The target is the bacterial small ribosomal subunit protein bS6.

Target sequence: MEERLYDLIFICRPATPEEEIKKIITALEHTCAEKGGKIEKVEQWGTRKLAYRVAKHREGMYVYFQIKTTHGELISELERRLRVQDAVIKYLTIRLDEDLKRQQKLTRRRDKRAGRRSRRQAAAGEHAAAAS

Starting minibinder sequence: GEEEYEAELRAAVREIADYAMEELGLTPKQVIFFFILGMLREPPDPAESPPEFAERMKAFIKREAERRRAAQ

A model of the two together, with the target as the first chain:
Amino acid sequence: MEERLYDLIFICRPATPEEEIKKIITALEHTCAEKGGKIEKVEQWGTRKLAYRVAKHREGMYVYFQIKTTHGELISELERRLRVQDAVIKYLTIRLDEDLKRQQKLTRRRDKRAGRRSRRQAAAGEHAAAAS
Amino acid sequence: GEEEYEAELRAAVREIADYAMEELGLTPKQVIFFFILGMLREPPDPAESPPEFAERMKAFIKREAERRRAAQ
Repeated sequence: MEERLYDLIFICRPATPEEEIKKIITALEHTCAEKGGKIEKVEQWGTRKLAYRVAKHREGMYVYFQIKTTHGELISELERRLRVQDAVIKYLTIRLDEDLKRQQKLTRRRDKRAGRRSRRQAAAGEHAAAAS
Repeated sequence: GEEEYEAELRAAVREIADYAMEELGLTPKQVIFFFILGMLREPPDPAESPPEFAERMKAFIKREAERRRAAQ
């Protein structure tokens, strides 16, 4: 069974007591342990105010988890627990390895197009170089 | 002015997102994630211009995406 790497961020309301944030972190760690998830990294950043309003990011207290698991249902359960927490105003989970396969597909398409374009450009470039 | 700065900032954010999606193959959700991470780990300097911000954030996102892909 192949393990998958997930990145998860959640944001708590500004001024959420540190004790409350630690309880949420502990609950997520416990859920991971119960369901066989491996926590690779936990980073707790205190109050952050993102300077750029156009990025649509909110002031809050940010917590980051990096998790390895063979079971996507663990991630769904973590999201469910965050969803019901009054202090949590936002959360976001990504899985990069799925997007690696998508990236390889897109790169393959670009290489095909670039190859055809390069042959045409090479012919045109011979004339452009003579002009300069 | 403040309107010109905001317009430059929006352009910088679009440039970062386009780069991440087109060159790094990231989904929009992943771009949002790495953008948030970059803002937290390398907070913007008030003296930094929007073009300088765009270049720094593109470099950050590239580095973090490559690091995670290498860890697979």

All structures and binding outcomes described here are computed predictions, and none is a measurement.

## K29I in helix 2

What happens when K29I replaces a binder lysine with a branched hydrocarbon? The variant ranks lower, and the starting design remains the incumbent, the best so far. Lys29 lies against target Leu92 and Ile94 and hydrogen-bonds to the backbone of Thr93. The variant cannot be placed reliably on the target, perhaps because an isoleucine side chain cannot supply that bond.

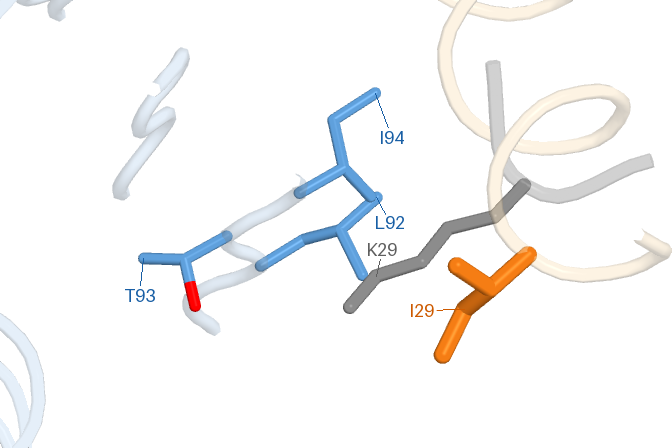
K29I beside target Leu92, Thr93 and Ile94, with the old side chain gray, the new one orange and target residues blue. Dashes in these pictures mark polar contacts in a single prediction; the description keeps to bonds found in a majority of the models.

## E22H in helix 1

Does E22H, which removes a negative charge, make a difference? The ranking is about the same, so the incumbent stays. Binder Glu22 hydrogen-bonds through its backbone to target Arg110, whereas His22 has no consistent partner, suggesting that this bond is dispensable.

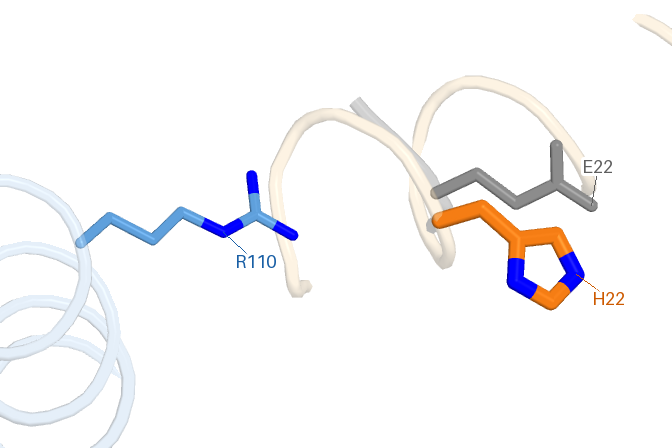
E22H with target Arg110.

## R41K in helix 2

How does R41K, one positive side chain for another, compare? It ranks about level and is not kept. Either binder residue forms a salt bridge with target Glu43 while sitting near the like charge of target Lys41. In a shifted pose, the new lysine also meets target Trp45, but binder Gln30 loses its hydrogen bond to target Asp99. These changes may cancel.

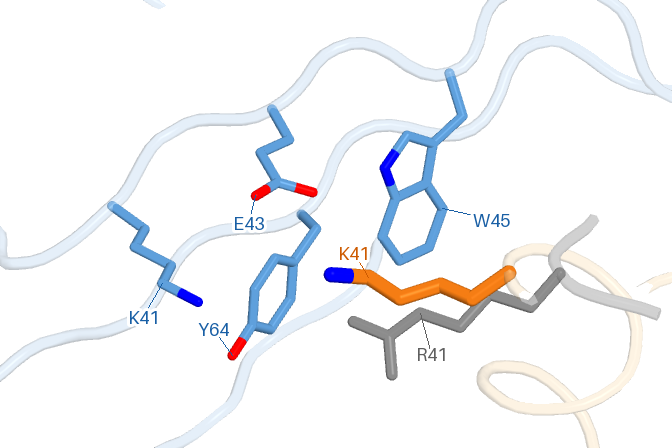
R41K among target Lys41, Glu43, Trp45 and Tyr64.

## I36H in helix 2

What does a polar ring bring in I36H? This substitution is predicted to weaken binding and is dropped. Binder Ile36 rests against target His57 and Tyr62. The variant has no dependable pose, but those ring faces plausibly prefer a hydrocarbon to a histidine that must shed water.

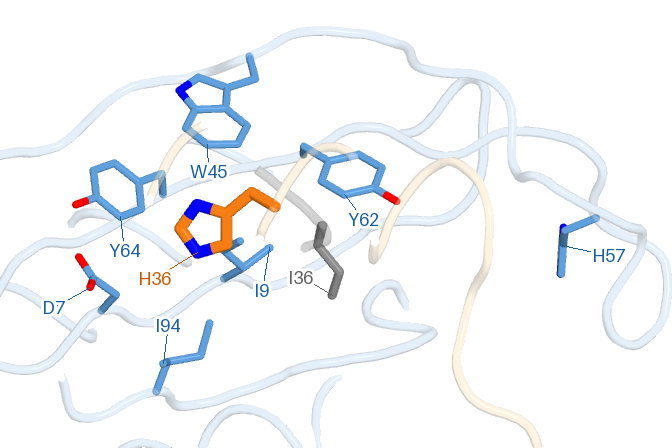
I36H with target residues including Trp45, His57 and Tyr62.

## Y5R in helix 1

And if Y5R exchanges an aromatic ring for a positive charge? The variant ranks higher and becomes the incumbent. Binder Tyr5 only grazes target Tyr52, and Arg5 holds no lasting contact. Elsewhere, binder Gln30 leaves target Asp99 and meets Leu96. These contacts do not clearly explain the gain.

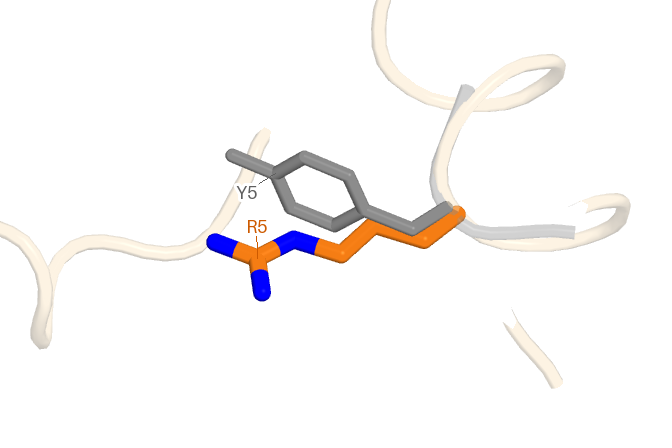
Y5R, with the old binder laid onto the new pose and no target residue close enough to draw.

## F33R in helix 2

What follows when F33R puts arginine in place of phenylalanine? Predicted binding is far weaker, and the incumbent stands. Binder Phe33 nestles among Asp7, Ile9, Tyr64, Leu92 and Ile94 on the target's strands. No trustworthy pose emerges for the variant. Burying a charge on this mostly nonpolar patch is probably costly, even with Asp7 nearby.

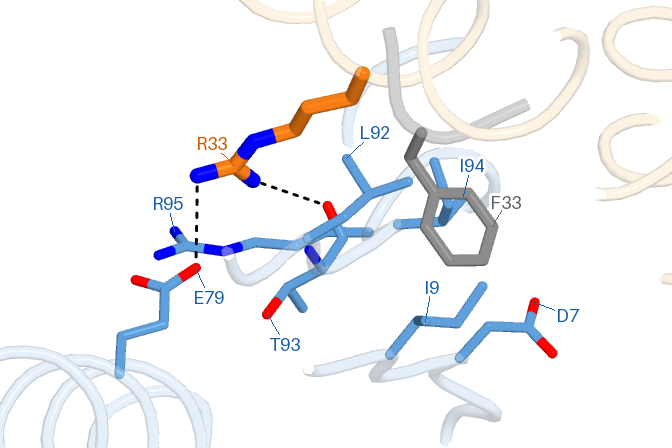
F33R with target residues including Asp7, Ile9, Leu92 and Ile94.

## L26T in a loop

Where would you rank L26T, with its smaller, more polar side chain? It ranks far lower and is set aside. Binder Leu26 merely brushes target Leu96, and the variant's placement is uncertain, so the contacts do not account for so large a loss. Leucine may help position the start of helix 2.

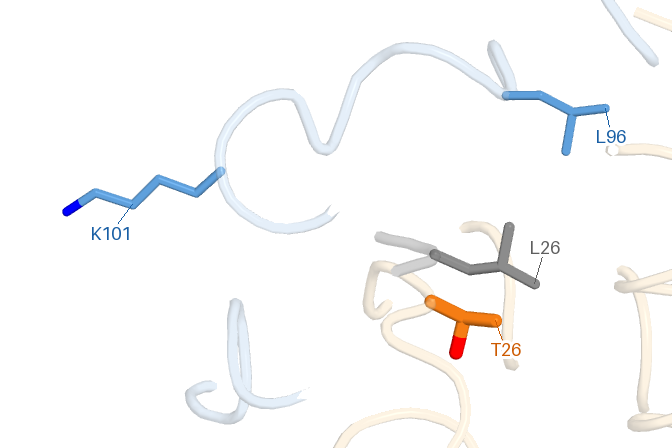
L26T near target Leu96 and Lys101.

## F34Y in helix 2

What is the effect of the hydroxyl added by F34Y? The variant is expected to be a far weaker binder, so Phe34 stays. That binder ring contacts target Ile94 and Leu96, whose side chains cannot hydrogen-bond. The hydroxyl might be buried without a partner, though there is no reliable pose to confirm this.

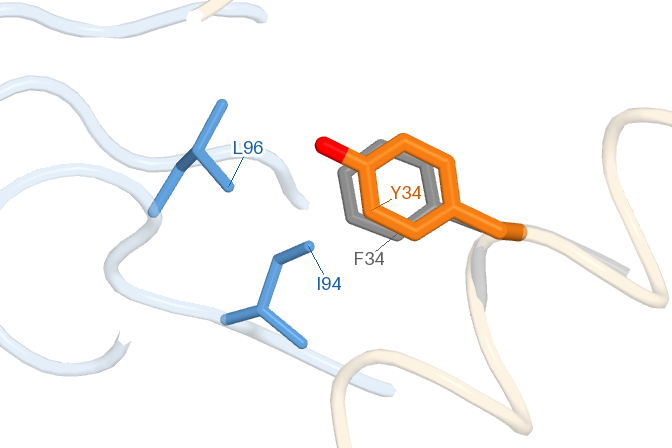
F34Y beside target Ile94 and Leu96.

## F33Y in helix 2

How does the same chemistry fare next door, in F33Y? It ranks far below the incumbent and is discarded. Binder Phe33 occupies the patch around target Ile9, Tyr64 and Ile94, while the tyrosine variant finds no convincing placement. Since tyrosine keeps the ring, aromatic character alone seems insufficient. Like arginine, it may be too polar or too long.

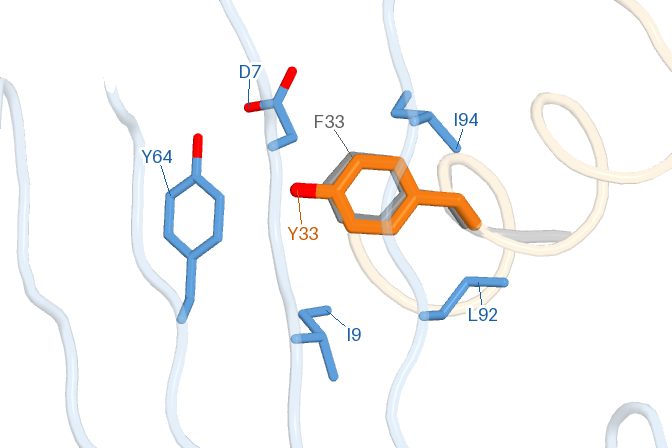
F33Y laid onto the earlier design's pose, with target Asp7, Ile9, Tyr64, Leu92 and Ile94.

## I32E in helix 2

What should we expect when I32E turns a hydrophobic residue into an acid? The substitution is predicted to strengthen binding, and it joins Y5R in the incumbent. Binder Glu32 keeps the contact that Ile32 makes with target Leu92 and adds a salt bridge to target Lys90. That charge pairing is a likely source of the gain, although the pose also shifts.

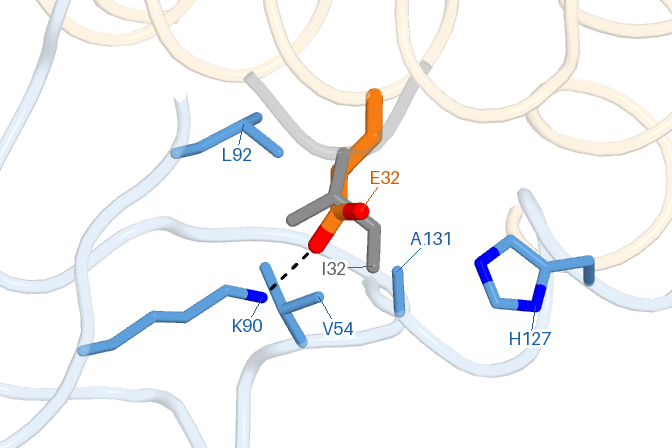
I32E with target residues including Lys90 and Leu92.

## L40W in helix 2

Does the extra bulk of L40W change anything? The variant roughly ties with the incumbent and is not adopted. Binder Leu40 touches target Trp45, Arg48 and Tyr62, and its backbone hydrogen-bonds to Arg48. Trp40 keeps the Trp45 and Arg48 packing but loses the rest. A new contact between binder Leu37 and target Trp45 may compensate.

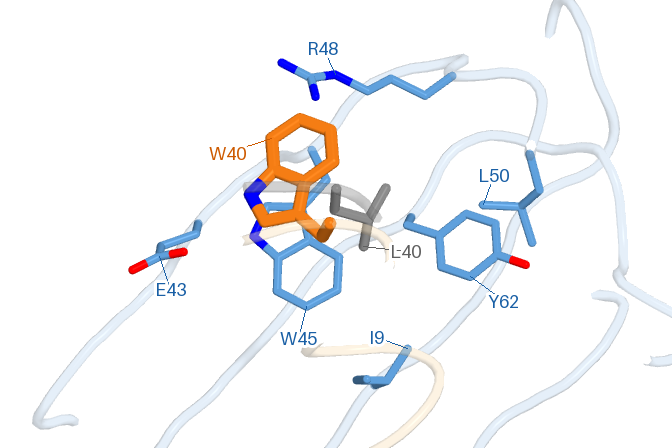
L40W with target residues including Trp45, Arg48 and Tyr62.

## K29V in helix 2

What about a short, branched side chain, as in K29V? This variant ranks lower, so Lys29 remains. Binder Val29 only skims target Thr93 and Ile94, losing lysine's contact with Leu92 and its hydrogen bond to the Thr93 backbone. Together with K29I, this suggests that the position needs reach and a hydrogen-bond donor.

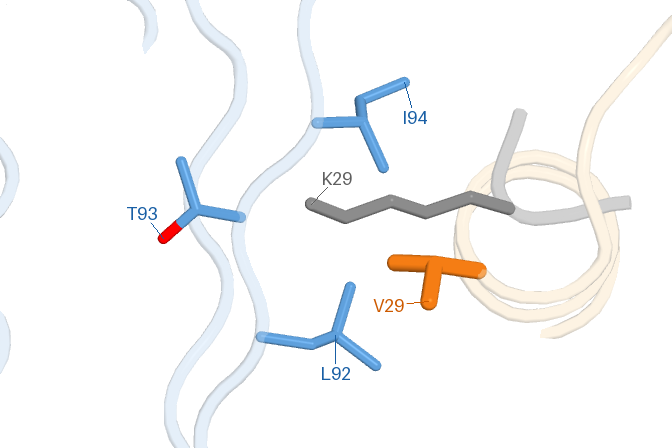
K29V beside target Leu92, Thr93 and Ile94.

## F33R alongside Glu32

How does F33R behave now that the binder has an acid beside it? It again ranks far lower and is rejected. The incumbent's Phe33 sits against target Asp7, Ile9, Tyr64 and Ile94, and the variant yields no credible arrangement. The patch still appears to favor a nonpolar ring.

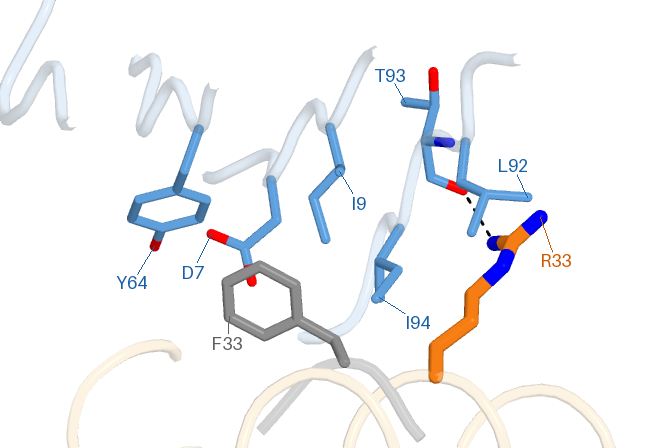
F33R with target residues including Asp7, Ile9, Tyr64 and Ile94.

## R68K in helix 3

What comes of R68K, which preserves the positive charge? It is predicted to weaken binding greatly, and Arg68 is retained. Both binder residues form a salt bridge with target Asp7, hydrogen-bond to Tyr64 and touch Leu96. Lysine, however, misses target Leu5, and binder Phe34 loses target Ile94. Arginine's longer side chain and flat tip may support this packing, though the contacts only partly explain the size of the drop.

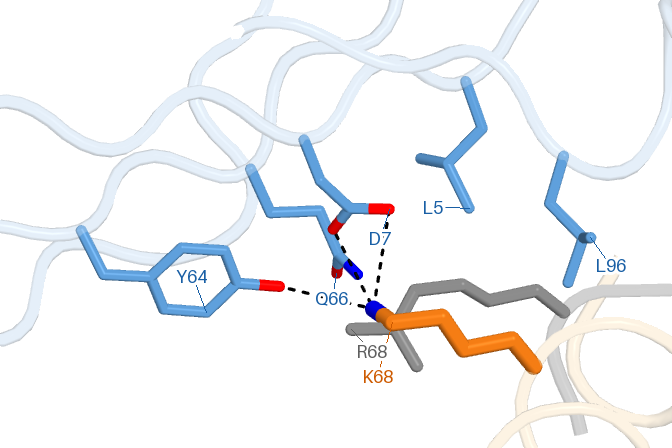
R68K among target Leu5, Asp7, Tyr64, Gln66 and Leu96.

## L9E in helix 1

Which way does L9E, leucine to glutamate, move the design? The variant is expected to be a stronger binder and takes over as incumbent. Either residue lies against target Tyr52, but the pose shifts and binder Met39 gains a contact with target Val54. The benefit may come from this adjusted fit, since no salt bridge appears for Glu9.

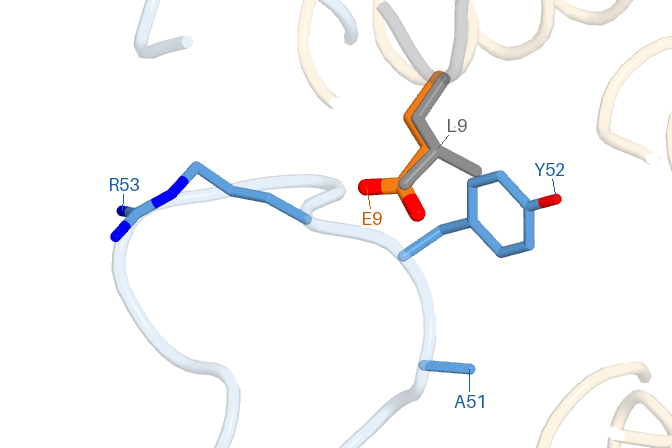
L9E beside target Ala51, Tyr52 and Arg53.

## A17K in helix 1

Does it matter if A17K adds a long, charged side chain? The ranking hardly moves, and the incumbent is unchanged. Binder Ala17 has no persistent target contact, and Lys17 only glances off target Val54, probably too lightly to count.

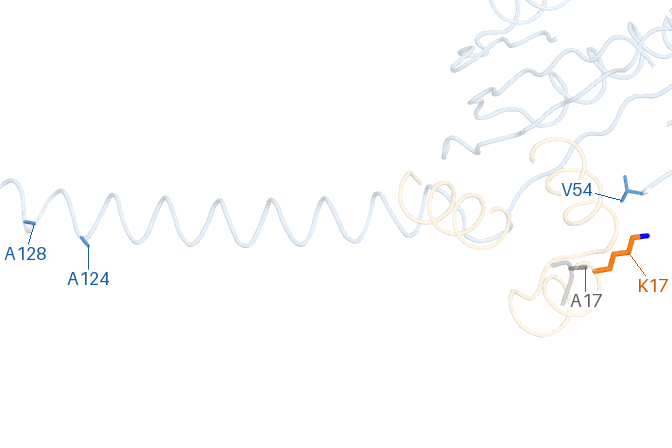
A17K with target Val54, Ala124 and Ala128.

## F35H in helix 2

How does the smaller, more polar ring of F35H perform? It ranks about the same and is not carried forward. Binder Phe35 and His35 both lean on target Val54, so either ring seems adequate here.

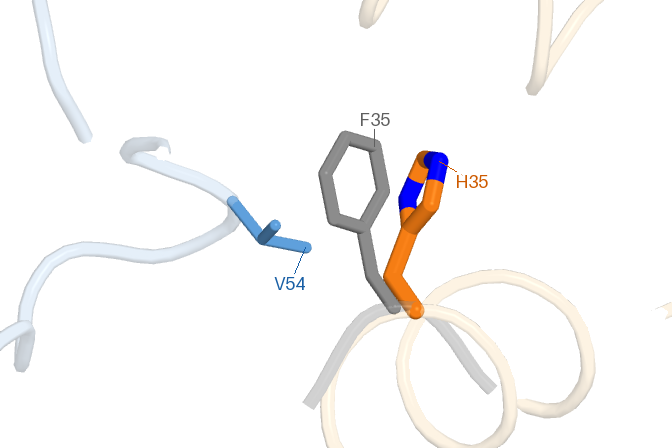
F35H beside target Val54.

## What the predictions favor

The best design carries Y5R/L9E/I32E, ranks far higher than the start and has a confidently predicted interface.

Final sequence: GEEEREAEERAAVREIADYAMEELGLTPKQVEFFFILGMLREPPDPAESPPEFAERMKAFIKREAERRRAAQ

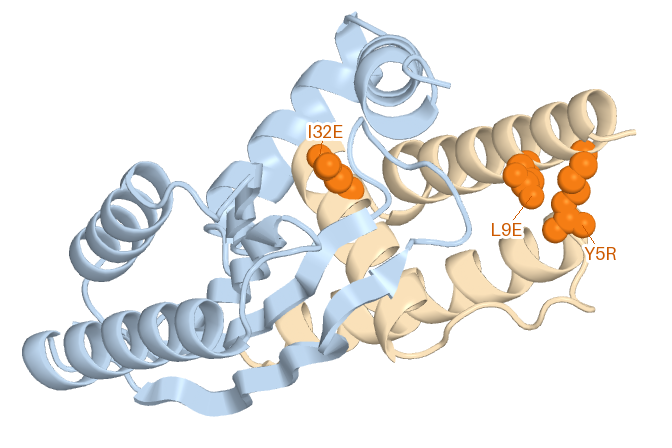
The final complex, with the target pale blue, the binder pale orange and side chains that differ from the start as orange spheres.

So what does bS6 want from a binder? The predictions favor a helix that presents nonpolar side chains to the target's strands: Phe33 against target Ile9, Tyr64 and Ile94, Phe34 against Ile94 and Leu96, and Ile36 against Leu50 and Tyr62. Around this core, they favor long, charged side chains with specific partners. Binder Lys29 reaches the backbone of target Thr93, Glu32 pairs with target Lys90, and Arg68 pairs with target Asp7 while touching Leu5.

In binder helix 1, Arg5 and Glu9 are preferred for less certain reasons. Binder positions 17, 22, 35, 40 and 41 each tolerate the one alternative tried, without a clear gain.

The predictions argue against added polarity at binder positions 33, 34 and 36, where even a hydroxyl on either phenylalanine is costly. They also disfavor branched hydrocarbons at 29, threonine in place of Leu26, and lysine in place of Arg68.